# Antibody Fv substitutions against a Pseudoalteromonas PepSY domain-containing protein

Target sequence: MRLSVCFLLFTCLTCTQVLGQTPKGEPISKKQAVELALAECQGRTLKITEQSDDYIVRILRDDGRVVDIRVDKKNGTVKKD

Starting Fv: VH: QVQLVQSGAEVKKPGSSVKVSCKASGGIFDEYYYSWVRQAPGQGLEWMGWILPLLDETNYAQKFQGRVIITADESSNTAYMELNSLKSEDTAVYYCAKIEHSFEYTGNNRYATLKLIWGQGTMVTVSS VL: DIVLTQTPLSLPVSLGDQASISCRSSQSLLYSDGNNQLHWYLQKPGQSPKLLIYKASNRASGVPDRFSGSGSGTDFTLKISRVEAEDLGVYFCSQVNTSFTPTFGAGTKLELK

Predicted complex (target, then binder):
Amino acid sequence: MRLSVCFLLFTCLTCTQVLGQTPKGEPISKKQAVELALAECQGRTLKITEQSDDYIVRILRDDGRVVDIRVDKKNGTVKKD
Amino acid sequence: QVQLVQSGAEVKKPGSSVKVSCKASGGIFDEYYYSWVRQAPGQGLEWMGWILPLLDETNYAQKFQGRVIITADESSNTAYMELNSLKSEDTAVYYCAKIEHSFEYTGNNRYATLKLIWGQGTMVTVSS
Amino acid sequence: DIVLTQTPLSLPVSLGDQASISCRSSQSLLYSDGNNQLHWYLQKPGQSPKLLIYKASNRASGVPDRFSGSGSGTDFTLKISRVEAEDLGVYFCSQVNTSFTPTFGAGTKLELK
């Protein structure tokens, strides 16, 4: 069931987001976690740490700041710390 | 502490290839960037490229694009640099270097400092 | 690419002299936290480079206090207040940018007269 697609408008056309679900039910890989984290916070991956339920993607921004982005292993939900 | 141990010295003929290994110990291999830097006799340091093993992502200096291949083997914690079509000008010590990071806080923000940890170097001599 | 220009390329000294080495960057290395991301390495004969000074002015562990670094933005200086025989070798300034691409100065050979 899809609810609300009110945010397609910014980008252009092709994207329909399904929040809170993965397409396959398969766990998120480290590479997928990096892709999701970089979509949230632009920069370059400095480190990835695997925890029991999450990946922690450490991103170095162009200004030298470091941000950790948490990505849920099961569904790819992204949280900013 | 992480240590980087490189393969031994090599003597090569022009037109051939060399593959230098860099074994990392201490820490999780695939989560770090590994750089290759060479130094011709009496000359400065020249960056060749890096690999992030976790993503199998590489970046090569333009001078070496098409001649250098950097790879990693996660099962042995070893990075490799292969340089093809060797010329006498490629005679150099080849270093692997891990990009190490540390953090400092300024207010609520963390800022990274990036430094290099060096292997012992591998002399490659290219002569007829 | 960030270009680092060192002067001089050769620095002959007598033991006990003060030595001064300059590094100029083509771009500012001053980050928004107020730190300069410029590092100094010493390469002794037959050895790999070893970290000497980080963030322009901080001595690495085990580095004697006769070594000092200074400067900001694009202009940096390494000073040795009293050169000892163990200080001979080649000094490099270096930076690693946020794309993890290191660049190096050409080096300054500190050698006896």

The site spanned a helix carrying Lys30, Lys31 and Val34, a strand from Arg44 to Ile48, and a strand-and-loop segment from Arg58 to Asp68. It mixed basic side chains with hydrophobic ones such as Leu46 and Leu60. Antibody residues carry H: (heavy) or L: (light), numbered sequentially along each chain; target residues have no prefix.

All structures and binding effects described here were computed, not measured. Each mutant was built on and compared with the reference, the best design at that point.

## H:Y33I and L:S99N

Against the starting Fv, the H:Y33I/L:S99N mutant won on predicted affinity. In CDR-L3, L:Ser99 had only grazed Arg44, whereas the longer L:Asn99 packed against it and formed a hydrogen bond. In CDR-H1, H:Tyr33 had brushed Arg44 and Thr45, and isoleucine brushed only Thr45. Elsewhere, H:His101 gained a hydrogen bond to Arg58. Neither substitution could be credited alone, and both entered the reference.

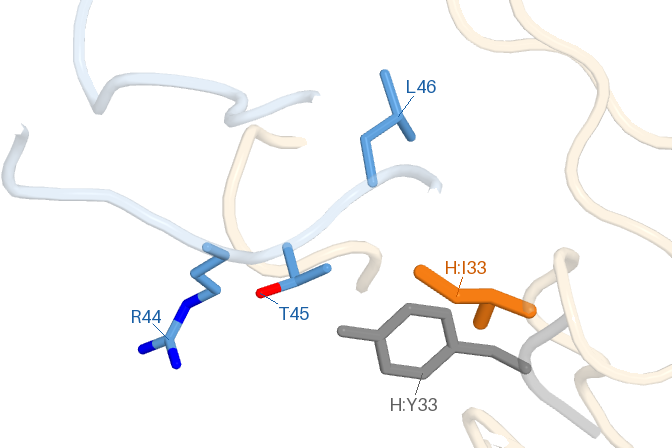
H:Y33I beside Arg44, Thr45 and Leu46, with the old side chain gray, the new one orange and target residues blue. Dashes in these pictures mark polar contacts in a single prediction; the discussion ignores those that don't recur across predictions.

## H:L55N and H:R110Y

With H:L55N and H:R110Y, the Fv was predicted to bind less strongly. H:Leu55 in CDR-H2 had packed against Lys31, Val34 and Thr45; polar asparagine made no lasting contact. In CDR-H3, H:Tyr110 kept the backbone hydrogen bond to Val66 but lost arginine's packing there and its salt bridge to Asp68. These losses apparently outweighed any relief from removing a positive charge near Arg58.

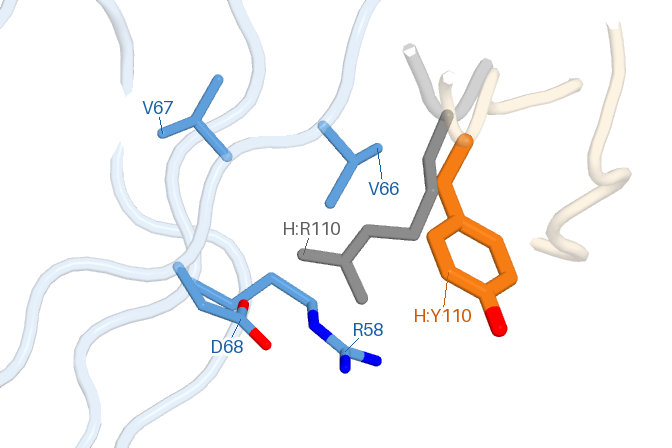
H:R110Y with Arg58, Val66, Val67 and Asp68.

## H:L52R and L:F100W

Carrying H:L52R and L:F100W, the modelled Fv bound less readily. H:Arg52 in CDR-H2 kept leucine's packing on Thr45 and added a hydrogen bond to its backbone. L:Trp100 in CDR-L3 retained phenylalanine's contacts with Arg44, Leu46 and Leu60 and also reached Thr45, while L:Thr98 lost Asp62. The added contacts did not explain the decline; extra positive charge at a basic site, or the bulkier ring, may have been costly.

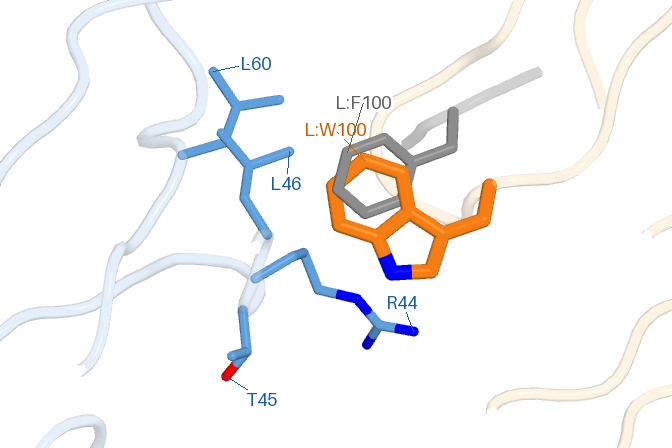
L:F100W with Arg44, Thr45, Leu46 and Leu60.

## H:L52F and H:N109L

The H:L52F/H:N109L mutant roughly tied with the reference on predicted affinity. The H:Phe52 ring extended leucine's contact with Thr45 to Leu46, but H:Leu55 lost Lys31. In CDR-H3, H:Leu109 lay against Arg65 as asparagine had, so its greater hydrophobicity found no new partner. Neither substitution was kept.

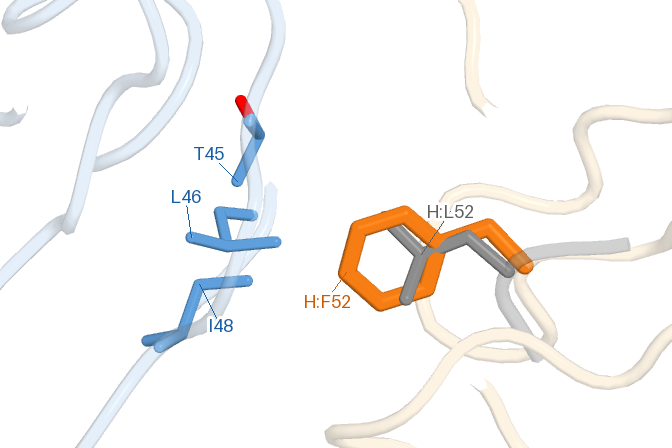
H:L52F with Thr45, Leu46 and Ile48.

## L:F100L

With L:F100L alone, the Fv was expected to bind about as strongly. Leucine still packed against Arg44 and Leu46 but no longer reached Leu60. A smaller hydrophobic side chain seemed sufficient in this background, though the reference kept phenylalanine.

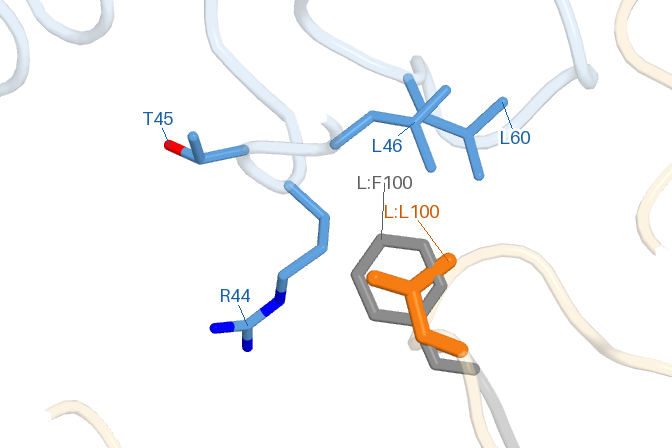
L:F100L with Arg44, Thr45, Leu46 and Leu60.

## H:I33Y and H:N109L

Given H:I33Y and H:N109L, the modelled Fv bound much as before. The restored tyrosine hydrogen-bonded to the backbone of Thr45, which isoleucine had only grazed, and H:Leu109 again replaced asparagine against Arg65. However, H:Leu52 lost Thr45, and H:His101 lost Lys47 and its hydrogen bond to Arg58. Gains and losses may have cancelled, and the reference stood.

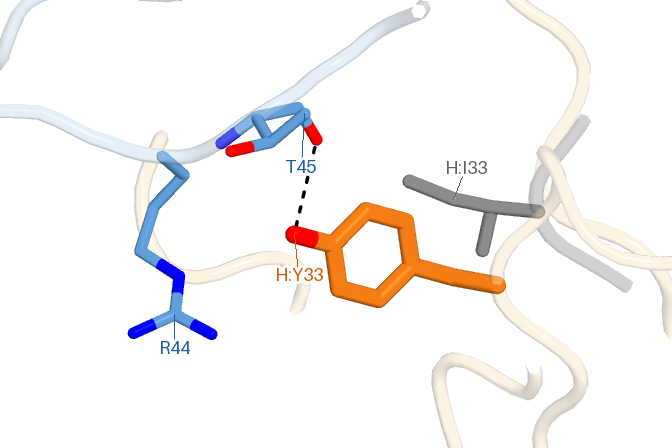
H:I33Y with Arg44 and Thr45.

## H:Y111F

The H:Y111F mutant came out about level with the reference on predicted affinity. Phenylalanine preserved this CDR-H3 position's packing on Arg65 and also touched Gly64. The tyrosine hydroxyl therefore appeared dispensable, but removing it offered no advantage.

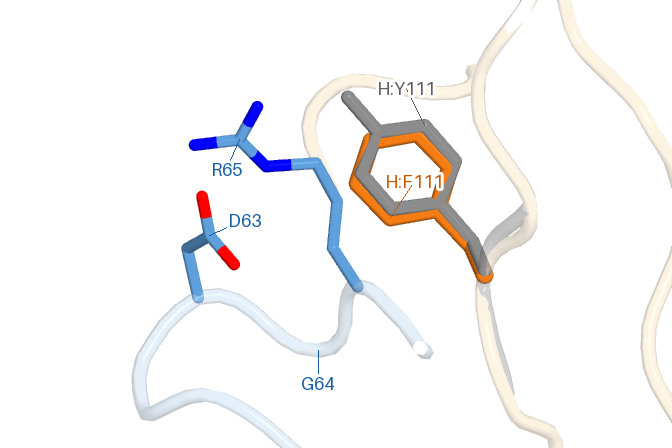
H:Y111F with Asp63, Gly64 and Arg65.

## H:L52F and L:N58S

With H:L52F and L:N58S, predicted binding was about as strong as before. H:Phe52 again added Leu46 to the Thr45 contact, while H:Leu55 lost Lys31 and H:Glu31 lost Ile48, suggesting a trade of packing between neighboring loops. Neither asparagine nor serine at L:58, in CDR-L2, held a target contact. The pair was not retained.

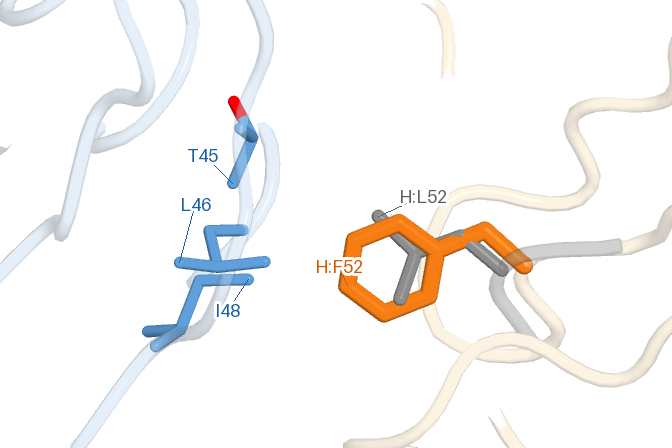
H:L52F with Thr45, Leu46 and Ile48.

## L:N99D

Carrying L:N99D, the modelled Fv bound about as readily as the reference. Aspartate kept asparagine's packing on Arg44 but lost the hydrogen bond and, despite its charge, formed no salt bridge. That hydrogen bond was thus probably not essential, although asparagine stayed.

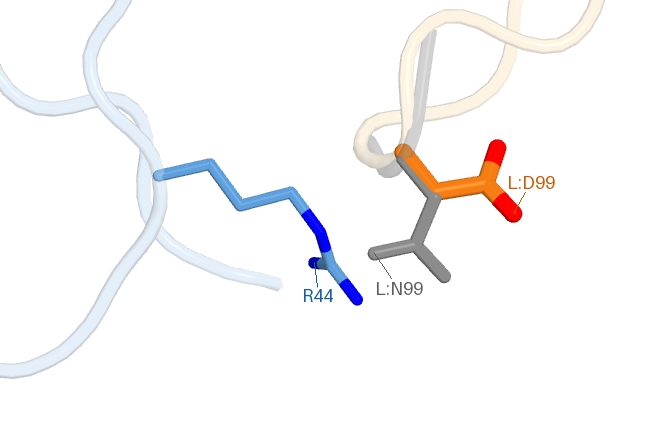
L:N99D beside Arg44.

## L:Y31L

Against the reference, L:Y31L roughly tied on predicted affinity. L:Tyr31 in CDR-L1 had rested on Gly64, whereas leucine only skimmed Asp63 and Gly64. The ring seemed to contribute little, and the reference was unchanged.

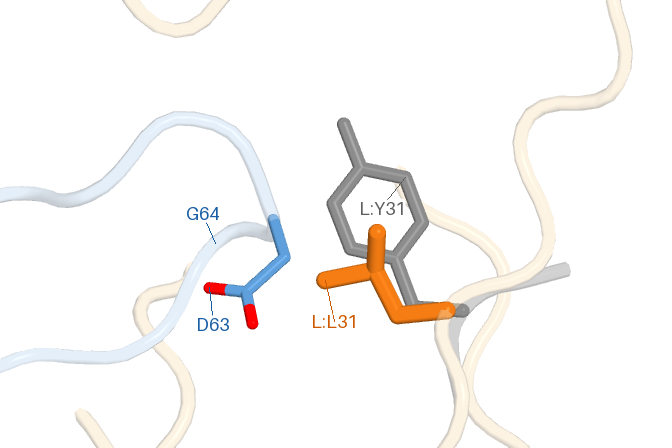
L:Y31L with Asp63 and Gly64.

## H:I33Y and H:L52F

With H:I33Y and H:L52F together, the Fv was predicted to bind more strongly. H:Tyr33 packed against Arg44, replacing isoleucine's marginal touch on Thr45, and H:Phe52 took over leucine's place on Thr45. H:Leu54 gained Lys31 and Val34 on the helix, although H:His101 lost Lys47 and Arg58. Each substitution had given a tie with other partners, so the rings may have worked jointly to seat the heavy-chain loops. Both entered the reference.

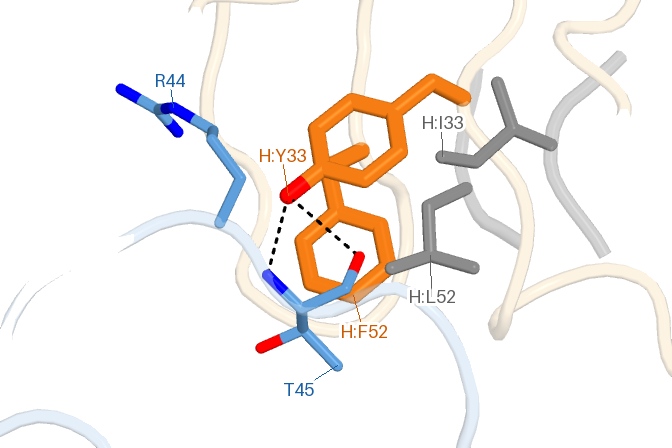
H:I33Y and H:L52F with Arg44 and Thr45.

## L:N97D

Given L:N97D, the modelled Fv bound essentially as before. Neither residue at this CDR-L3 position engaged the target, so the added negative charge had no direct partner. H:Ala112 lost its backbone hydrogen bond to Gly64 without evident cost. The substitution was dropped.

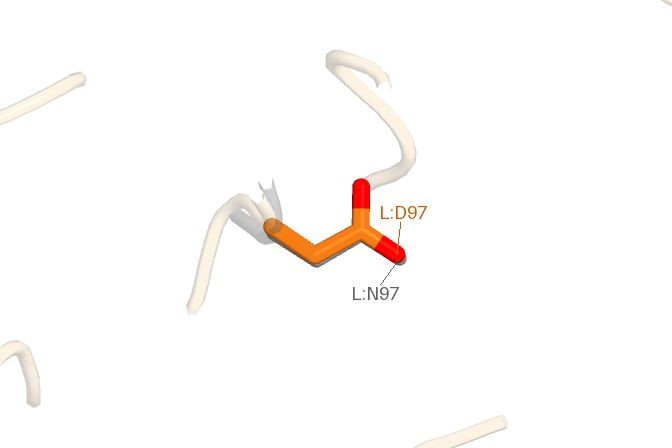
L:N97D, with no target residue near enough to be drawn.

## H:E31Y and H:N108R

The H:E31Y/H:N108R mutant lost to the reference on predicted affinity. H:Glu31 in CDR-H1 had formed a salt bridge with Lys30 and packed against Ile48; tyrosine lay against Lys47 instead. The salt bridge from H:Asp30 to Lys30 also disappeared, as did H:Leu54's packing on Lys31 and Val34. H:108 in CDR-H3 stayed out of contact as either residue. A loosened hold on the helix was a plausible cause, though both substitutions also made the Fv more positive against a basic site.

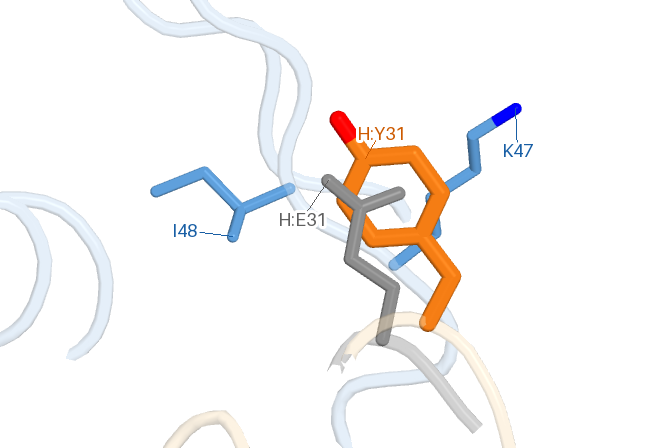
H:E31Y with Lys47 and Ile48, the old binder overlaid on the new pose.

## H:I99Y

With H:I99Y, the Fv was expected to bind more strongly. Neither isoleucine nor tyrosine at this position near the base of CDR-H3 made steady target contact. H:Tyr33 gained packing on Thr45, while H:Ala112 lost its backbone hydrogen bond to Gly64. The contacts offered little explanation, but the ring may have supported neighboring loops. This mutant became the reference.

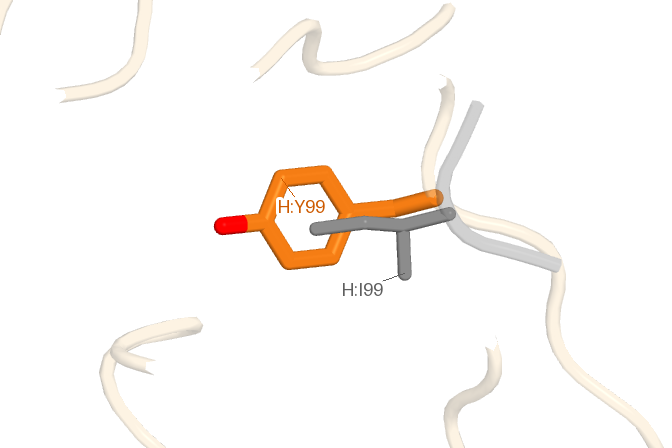
H:I99Y, with no target residue close enough to appear.

## H:N109L and L:F100L

Carrying H:N109L and L:F100L, the modelled Fv bound far less readily. H:Leu109 preserved the Arg65 contact, but L:Leu100 touched only Arg44, giving up Leu46 and Leu60. H:Glu31 lost packing on Lys30 and Ile48, and H:Tyr33 on Thr45. Both substitutions had appeared in earlier ties, so their cost seemed to depend on the combination or the changed background.

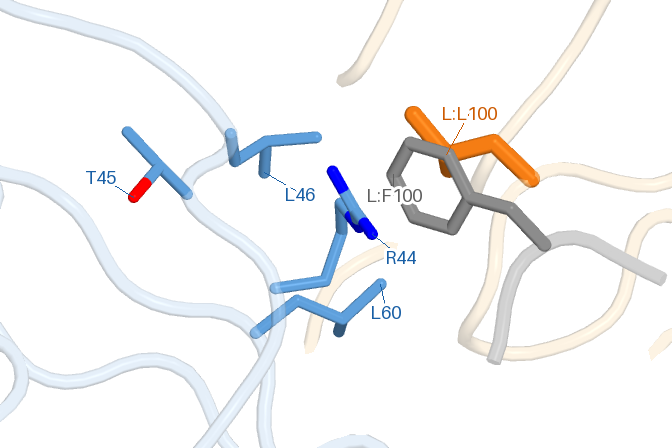
L:F100L with Arg44, Thr45, Leu46 and Leu60.

## L:V96I and L:F100L

The L:V96I/L:F100L mutant fell far behind the reference on predicted affinity. L:96 in CDR-L3 had no stable contact as valine or isoleucine. L:Leu100 held Arg44 and Leu46 but missed Leu60. H:Asp30 lost its salt bridge to Lys30, and H:Glu31 again lost packing on Lys30 and Ile48. Both large declines shared L:F100L, suggesting that the remodelled interface depended on phenylalanine, although leucine was never tested alone in this background.

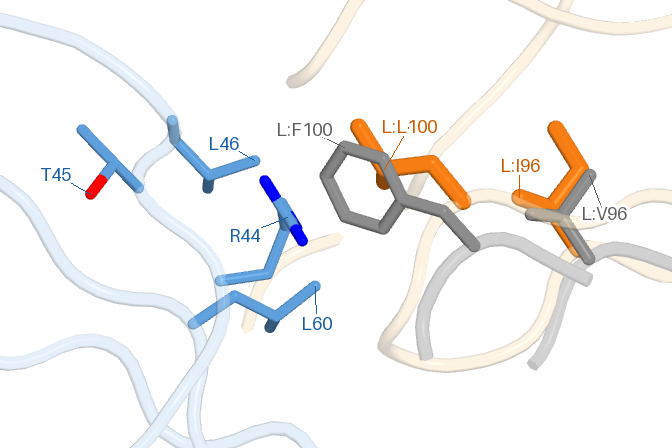
L:F100L and L:V96I with Arg44, Thr45, Leu46 and Leu60.

## Final design

The best design was the reference established by H:I99Y: VH: QVQLVQSGAEVKKPGSSVKVSCKASGGIFDEYYYSWVRQAPGQGLEWMGWIFPLLDETNYAQKFQGRVIITADESSNTAYMELNSLKSEDTAVYYCAKYEHSFEYTGNNRYATLKLIWGQGTMVTVSS VL: DIVLTQTPLSLPVSLGDQASISCRSSQSLLYSDGNNQLHWYLQKPGQSPKLLIYKASNRASGVPDRFSGSGSGTDFTLKISRVEAEDLGVYFCSQVNTNFTPTFGAGTKLELK

It differed from the start by H:L52F, H:I99Y and L:S99N, with H:33 back to tyrosine. Its predicted binding was far better than the starting Fv's, and its interface was modelled with confidence.

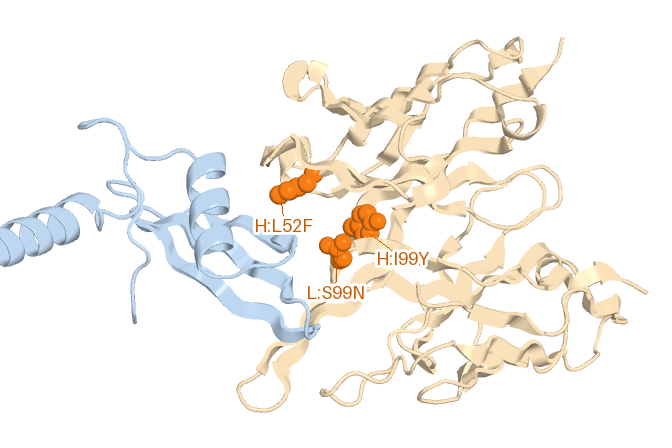
The final complex, with the target pale blue, the Fv pale orange and side chains that differ from the start as orange spheres.

## What the predictions favored

The predictions favored aromatic packing along the Arg44–Leu46 strand: H:Trp50, H:Tyr33 together with H:Phe52, and L:Phe100 reaching across to Leu60. H:Glu57 and L:Asn99 supplied polar partners for Arg44, and tyrosine at H:99 helped without steady target contact.

At the helix, the preferred design offered acidic H:Asp30 and H:Glu31 to Lys30, and hydrophobic H:Leu54 and H:Leu55 to Lys31 and Val34. On the other side, H:Arg110 paired with Asp68 and hydrogen-bonded to the Val66 backbone. H:Y111F, L:Y31L, L:N97D and L:N99D were each tolerated without benefit.

The predictions argued against paired substitutions that removed salt bridges along with packing, introduced arginine near this basic surface, or resized L:Phe100, though individual blame remained uncertain. They also cautioned against assuming that a substitution tolerated in one background would stay harmless in the next.